# A helical minibinder against a bacterial DUF4325 protein

Our starting design was a helical minibinder of 90 residues that laid its first helix against a bacterial DUF4325 domain-containing protein. Every structure here was computed, and so was every verdict on whether binding rose, fell or held; nothing was measured.

The target sequence: MSYTIDLELYRTKGAKIFTGRDRGREVRIACKIDSVAEQYDKIDIIIPSDLFSINPSFFEELFINVVKKYKEDKFYEKFNFMNKGEYPYEKPLKEAIKRILRENTALD

The starting binder: SRRRERELRARRKARRSFNDLEEEVAHVVGVVLERSRGRNPEIYRETERKFARFKRLVEDYRRSPDKSAESIQRVVRKMARYKREFLDLL

Backbone model:
Amino acid sequence: MSYTIDLELYRTKGAKIFTGRDRGREVRIACKIDSVAEQYDKIDIIIPSDLFSINPSFFEELFINVVKKYKEDKFYEKFNFMNKGEYPYEKPLKEAIKRILRENTALD
Amino acid sequence: SRRRERELRARRKARRSFNDLEEEVAHVVGVVLERSRGRNPEIYRETERKFARFKRLVEDYRRSPDKSAESIQRVVRKMARYKREFLDLL
Repeated sequence: MSYTIDLELYRTKGAKIFTGRDRGREVRIACKIDSVAEQYDKIDIIIPSDLFSINPSFFEELFINVVKKYKEDKFYEKFNFMNKGEYPYEKPLKEAIKRILRENTALD
Repeated sequence: SRRRERELRARRKARRSFNDLEEEVAHVVGVVLERSRGRNPEIYRETERKFARFKRLVEDYRRSPDKSAESIQRVVRKMARYKREFLDLL
């Protein structure tokens, strides 16, 4: 059973960047990702086309609770990313996950 | 006291915003520079100059002895303005 979160619904019209920790938090609440992850085995995240950049802090705030709860491997098993464009979202996503898990474990 | 606790919370929030904006601005500037390289030398040059001013703003704050919540919040507002200006170049 899967659920779709289309990030296009959460960007300012015409915006080419997802950015800002506050914005990541707003989207997390609006799309209900934390409760959706508890209800569905698979969550499809659609990355809109024509993005130039996604800030790691945006992803960090969006995924902070689910990454803490499921950890890296289970997170990737649960969340499927569907990139409609060419932006290489994987790098800022990996950075965000590292930050969340480093903070949670207090390892440096 | 409650006043001291409010001040500490405000400083922590502002410091997190400072760190976020420093990273965000550097990332946006990188995108602007890459897209303008060789195609729009005026935007490239202006972006370099404006980013140098942004870096000086950050360095000036770091050297300042005033680390009150108000001081950090003032710098954060300036950094946010820089972010908006760089985003407008995309």

Let's walk along binder helix 1. At the polar end of the site, D20 lay against target R21 and formed a salt bridge with it, while E23 paired with target R99. In the middle, E24 rested on target G20, and H27 hydrogen-bonded to target S53. Farther along, V31 and R35 met the aromatic target residue F52. The binder's tail added hydrophobic contacts, with L87 in helix 3 against target I17 and the terminal L90 against target F52.

Each mutant was built on the best design so far, which I'll call the baseline, and compared with it.

## The acidic side of helix 1 and the tail

With D20S/E23D/L87V, predicted binding was reduced. The mutant could not be placed reliably on the target, so we have only the old contacts to reason from. Serine removed the charge that had paired with target R21, while aspartate and valine shortened the side chains that had reached target R99 and I17. Any of these could have mattered.

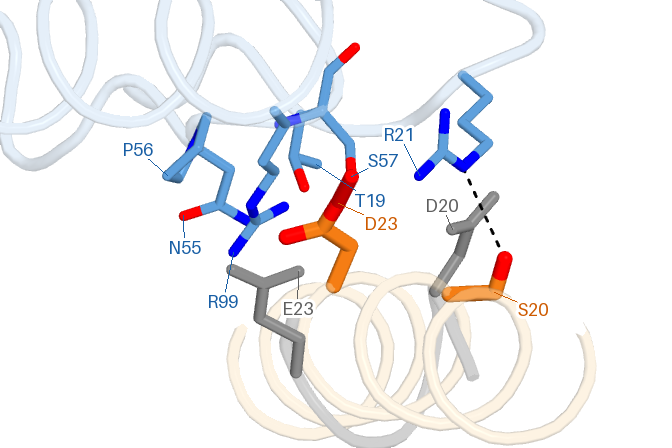
Binder substitutions D20S and E23D near target R21, N55, S57 and R99, with old side chains in gray, new ones in orange and target residues in blue. Dashes in these pictures mark polar contacts in a single prediction; a bond that most other predictions lack is treated as absent in the text.

R15K/E23D/L87E was also disfavored by the calculation, and no dependable complex emerged. Binder R15 had made no lasting contact with the target. The likelier costs were the shorter reach toward target R99 and a carboxylate where leucine had met the hydrophobic target I17.

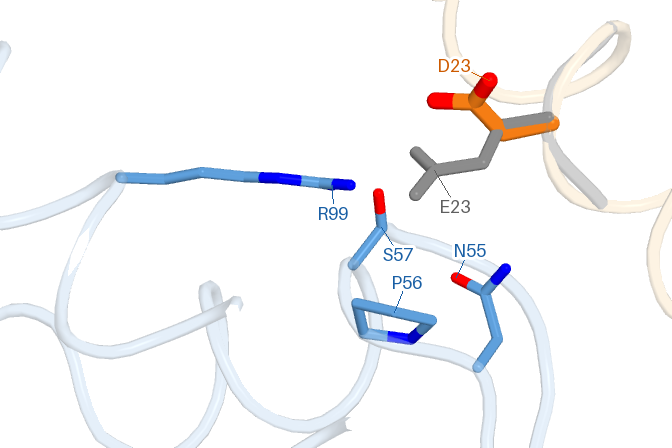
Binder E23D, overlaid on the baseline pose, near target N55, P56, S57 and R99.

E23V/L87Y/L90F gave weaker predicted binding, with the binder's position unresolved. Valine could not keep the salt bridge to target R99, and aromatic rings may have fitted poorly where the tail's leucines had touched target I17 and F52.

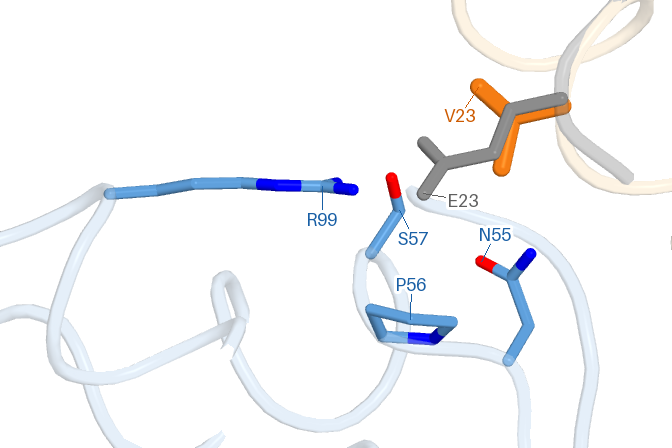
Binder E23V, laid onto the baseline pose, with target N55, P56, S57 and R99.

Predicted affinity decreased for E23Q/E24R/V31H, again without a trustworthy placement. Glutamine neutralized the partner of target R99, arginine put a positive charge near target G20 and R21, and histidine brought polarity to the position facing target F52. An arginine-bearing surface plausibly suited this more positive helix less well.

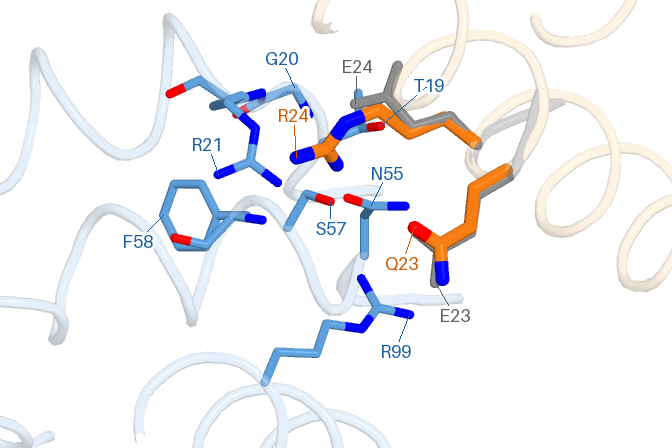
Binder E23Q and E24R, superimposed on the baseline pose, near target T19, G20, R21 and R99.

E23W/E24L was less likely to bind, by the model, and its orientation was uncertain. The acids that had met target R99 and G20 became bulky hydrophobic residues, probably a poor match for so polar a patch. The starting design remained the baseline.

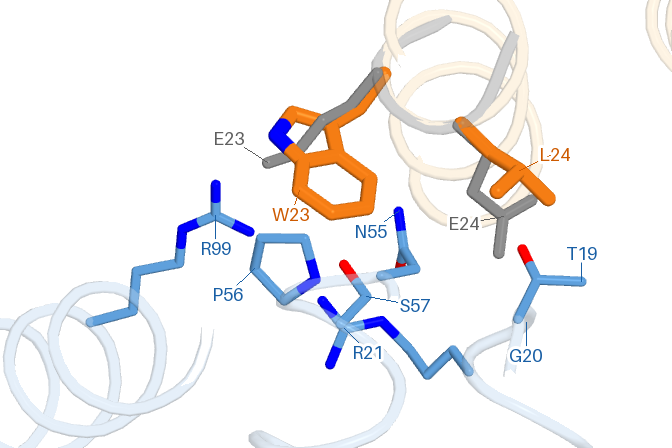
Binder E23W and E24L, overlaid on the baseline pose, beside target G20, R21, N55 and R99.

## The polar patch around target T19, R21 and N55

With D20N/A26G, predicted binding was improved. Binder N20 gave up the salt bridge to target R21 and hydrogen-bonded to target D22, something an amide can do as a donor where a carboxylate would be repelled. Its neighbors adjusted too: binder E23 switched its salt bridge from target R99 to R21, and E24 gained contact with target T19. Position 26 had no persistent contact as alanine or glycine, so the asparagine is the more natural explanation, although it was never tested alone. Both substitutions entered the baseline.

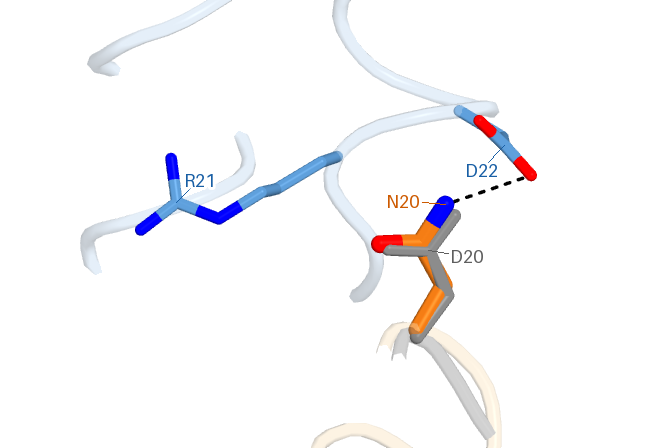
Binder D20N beside target R21 and D22, with the old binder laid onto the new pose.

E24P/H27N made predicted binding much weaker and left no reliable picture of the complex. Binder H27 had nestled among target I17, T19, S53 and N55, hydrogen-bonding to T19 and S53, and the smaller asparagine probably could not span them. Proline, meanwhile, replaced the residue lying on target T19 and G20 and, lacking a backbone NH, may have distorted the helix.

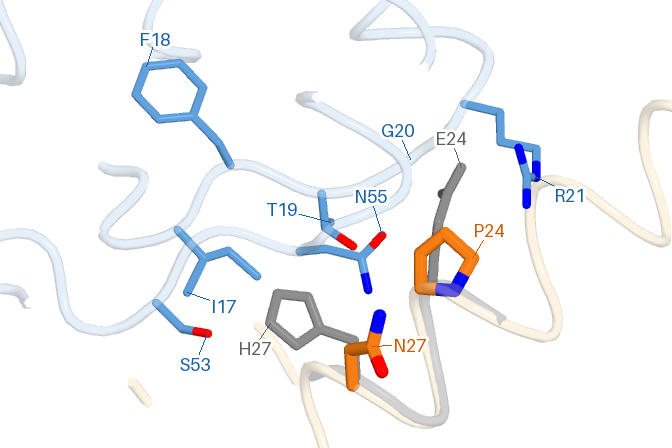
Binder E24P and H27N, laid onto the baseline pose, near target I17, T19, G20, S53 and N55.

For E23D/E24T/E59A, predicted affinity increased greatly. Binder E23 had paired with target R21 and hydrogen-bonded to S57; the shorter D23 hydrogen-bonded to both target N55 and S57. T24 kept the contact with target T19 but not G20, and H27 lost touch with target I17. Position 59, in helix 2, stayed out of the interface.

Notice that E23D had already appeared in two disfavored mutants. Its value may have depended on the rearranged polar patch, or its earlier companions may have masked it. We cannot divide the credit here, and all three substitutions were carried forward.

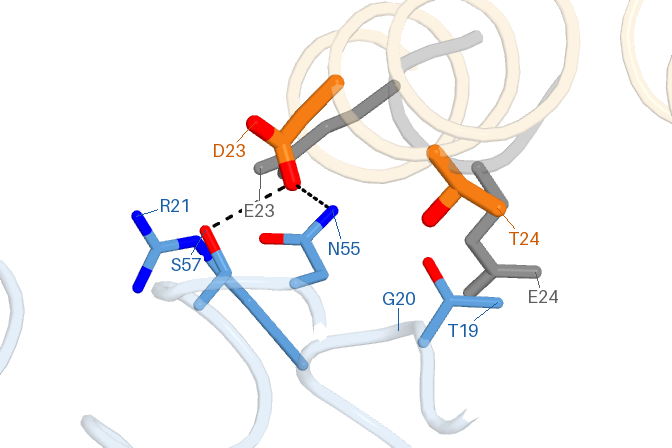
Binder E23D and E24T with target T19, G20, R21, N55 and S57.

N20D/T24S/L89R was strongly disfavored by the calculation, which found no convincing arrangement. In this baseline, binder N20 leaned on target R21 and T24 on target T19, while L89 had no regular partner. Restoring aspartate may have brought repulsion from target D22, and serine lacked threonine's methyl group for packing.

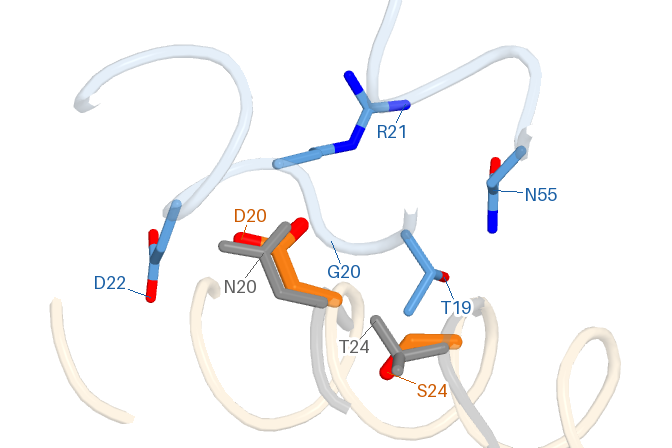
Binder N20D and T24S, overlaid on the baseline pose, near target T19, G20, R21 and D22.

Predicted binding fell sharply with N20H/V28I/L87E, and the new contacts could not be trusted. Histidine set a larger ring where asparagine had met target R21. Binder V28 and L87 had only grazed target I17, but extra bulk at one and a charge at the other could still have been costly beside that nonpolar residue.

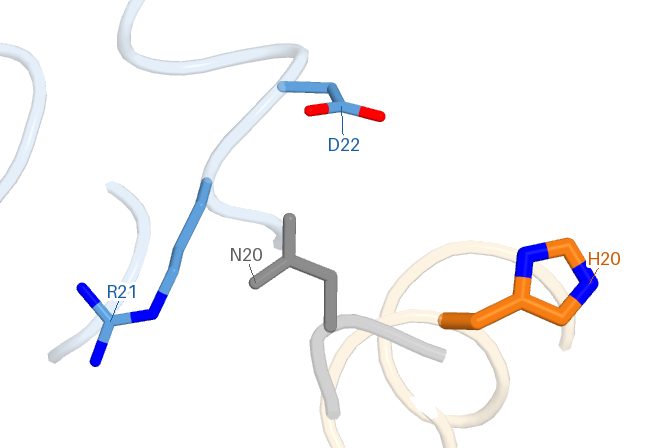
Binder N20H beside target R21 and D22.

D23E/L87M/L90K was far less likely to bind, by the model, and had no well-defined placement. Glutamate kept the charge but added a methylene, perhaps pushing the carboxylate out of register with target N55 and S57. In the tail, methionine altered a light contact with target I17, and charged lysine replaced L90, which by now rested on that same isoleucine.

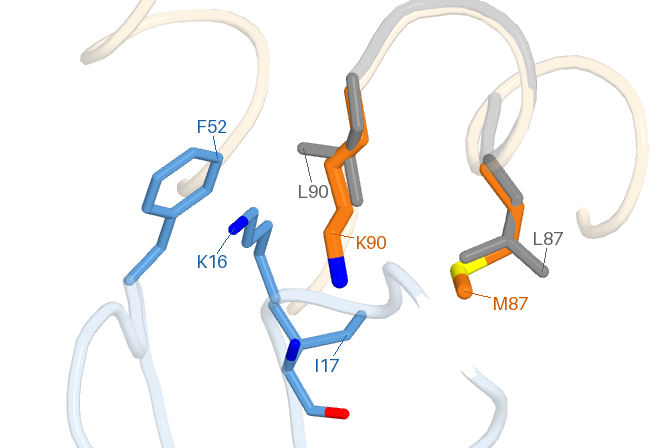
Binder L87M and L90K, superimposed on the baseline pose, with target K16, I17 and F52.

R15K/T24S/Q73E brought a large decrease in predicted affinity, with no credible bound structure. Of these binder positions, only 24 had been in steady contact, against target T19. That again casts suspicion on losing threonine's methyl group, though serine was never tried by itself. The baseline stayed as it was.

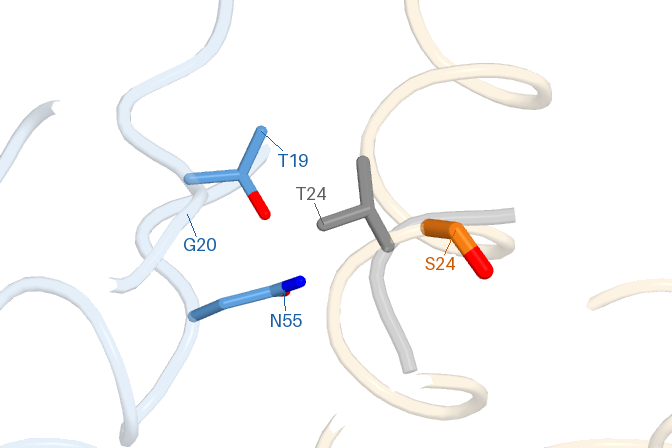
Binder T24S near target T19, G20 and N55.

## The binder's body and the contacts along helix 1

Predicted binding was stronger with V29A/E48Q/M79A. These positions lay in helices 1, 2 and 3, respectively, and none engaged the target consistently before or after, so their contacts do not explain the gain. Trimming two hydrophobic side chains and removing a charge might have changed how the helices settled together, but that is conjecture. All three joined the baseline.

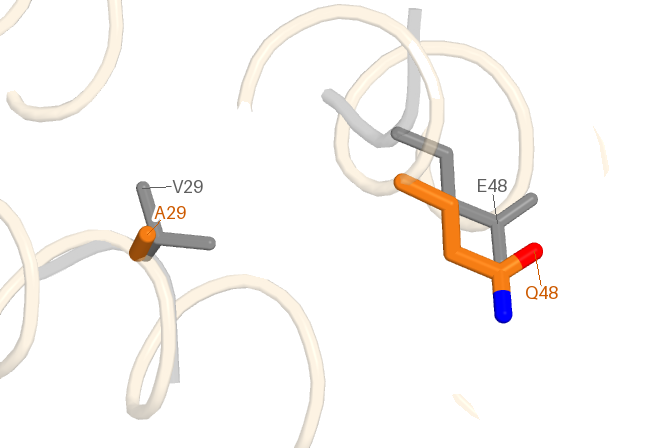
Binder V29A and E48Q, with no target residue close enough to be drawn.

With V28L/R35S, predicted binding was greatly reduced. Binder V28 had just brushed target I17 and T19, and leucine made fuller contact with I17. Serine, however, lost the contact that R35 had made with target F52. Arginine's long chain and flat guanidinium group suit an aromatic neighbor, so that loss may have dominated, or the leucine may itself have been an awkward fit.

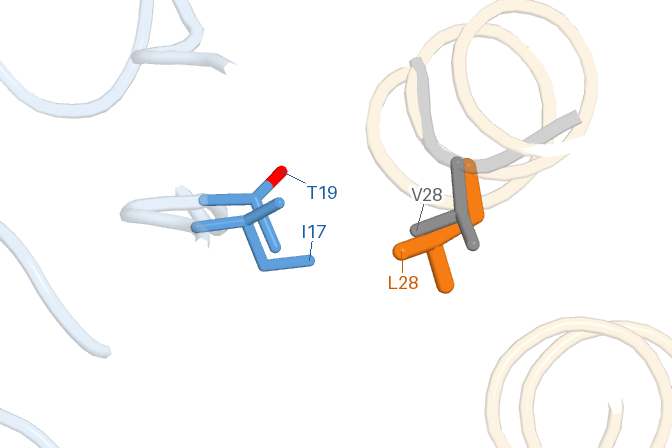
Binder V28L beside target I17 and T19.

V28A/Y61A gave much weaker predicted binding. Alanine at 28 lost the light contacts with target I17 and T19, and the binder shifted on the target. Position 61, in helix 2, had no steady target contact in either form, but removing a large tyrosine could have loosened the helical bundle. Either substitution might have caused the shift.

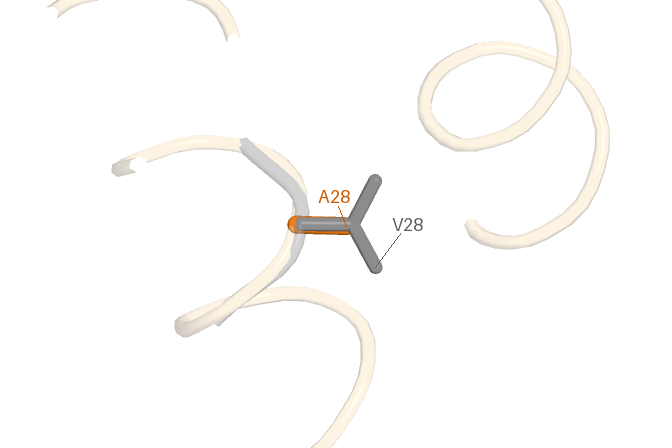
Binder V28A, with the old binder laid onto the new pose and no target residue near enough to be drawn.

D23E/L90V was heavily disfavored by the calculation, and its binding mode was unresolved. In the baseline, binder D23 lay against target R21, formed a salt bridge with it, and hydrogen-bonded to target N55 and S57. A longer acid may have been unable to satisfy them together, while valine shortened the side chain resting on target I17. Both mutants that restored E23 also changed L90, so the two effects remain entangled.

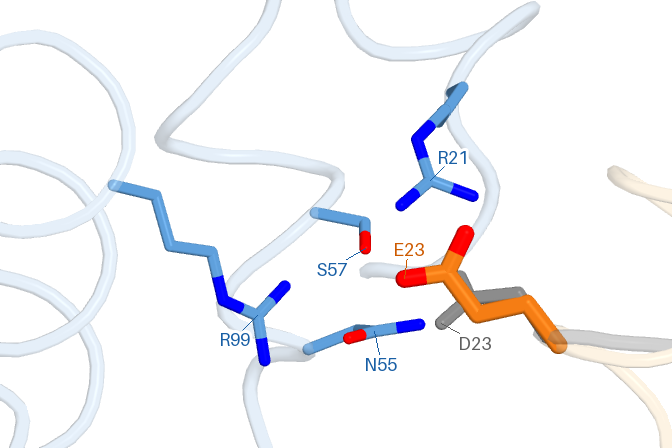
Binder D23E, laid onto the baseline pose, near target R21, N55, S57 and R99.

## The interface as a whole

The best design overall combined D20N/A26G, E23D/E24T/E59A and V29A/E48Q/M79A. Its predicted binding was far stronger than that of the starting design, and its interface was modelled with confidence.

Its sequence: SRRRERELRARRKARRSFNNLEDTVGHVAGVVLERSRGRNPEIYRETQRKFARFKRLVADYRRSPDKSAESIQRVVRKAARYKREFLDLL

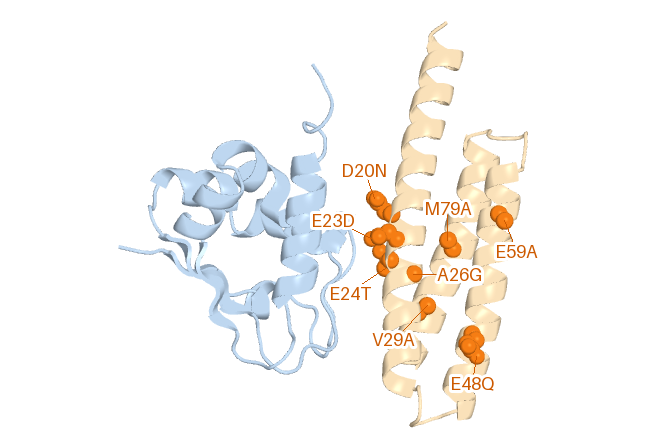
The whole final complex, with the target in pale blue, the binder in pale orange and side chains that differ from the start as orange spheres.

So what did this target want from a binder? At the polar end, the predictions favored a helix with compact, well-placed side chains: an asparagine at 20 to lie against target R21 and hydrogen-bond to D22, an aspartate at 23 to engage target R21, N55 and S57, and a threonine at 24 near target T19. In the middle, they favored keeping histidine at 27, against target N55 and hydrogen-bonded to target T19 and S53.

At the hydrophobic end, the favored design covered target F52 with a valine at 31 and a long arginine at 35, and target I17 with a leucine at 90. It also kept valine at 28 and leucine at 87 along the edge.

The predictions disfavored mutants that put bulky hydrophobic residues or positive charge at the polar patch, charges in the tail near target I17, or proline in the contact helix. Once the polar network had formed, they also went against lengthening binder residue 23, trimming 24 or 35, and resizing 28. Because the substitutions always came in groups, these are computed preferences among combinations, and each position is best judged together with its neighbors.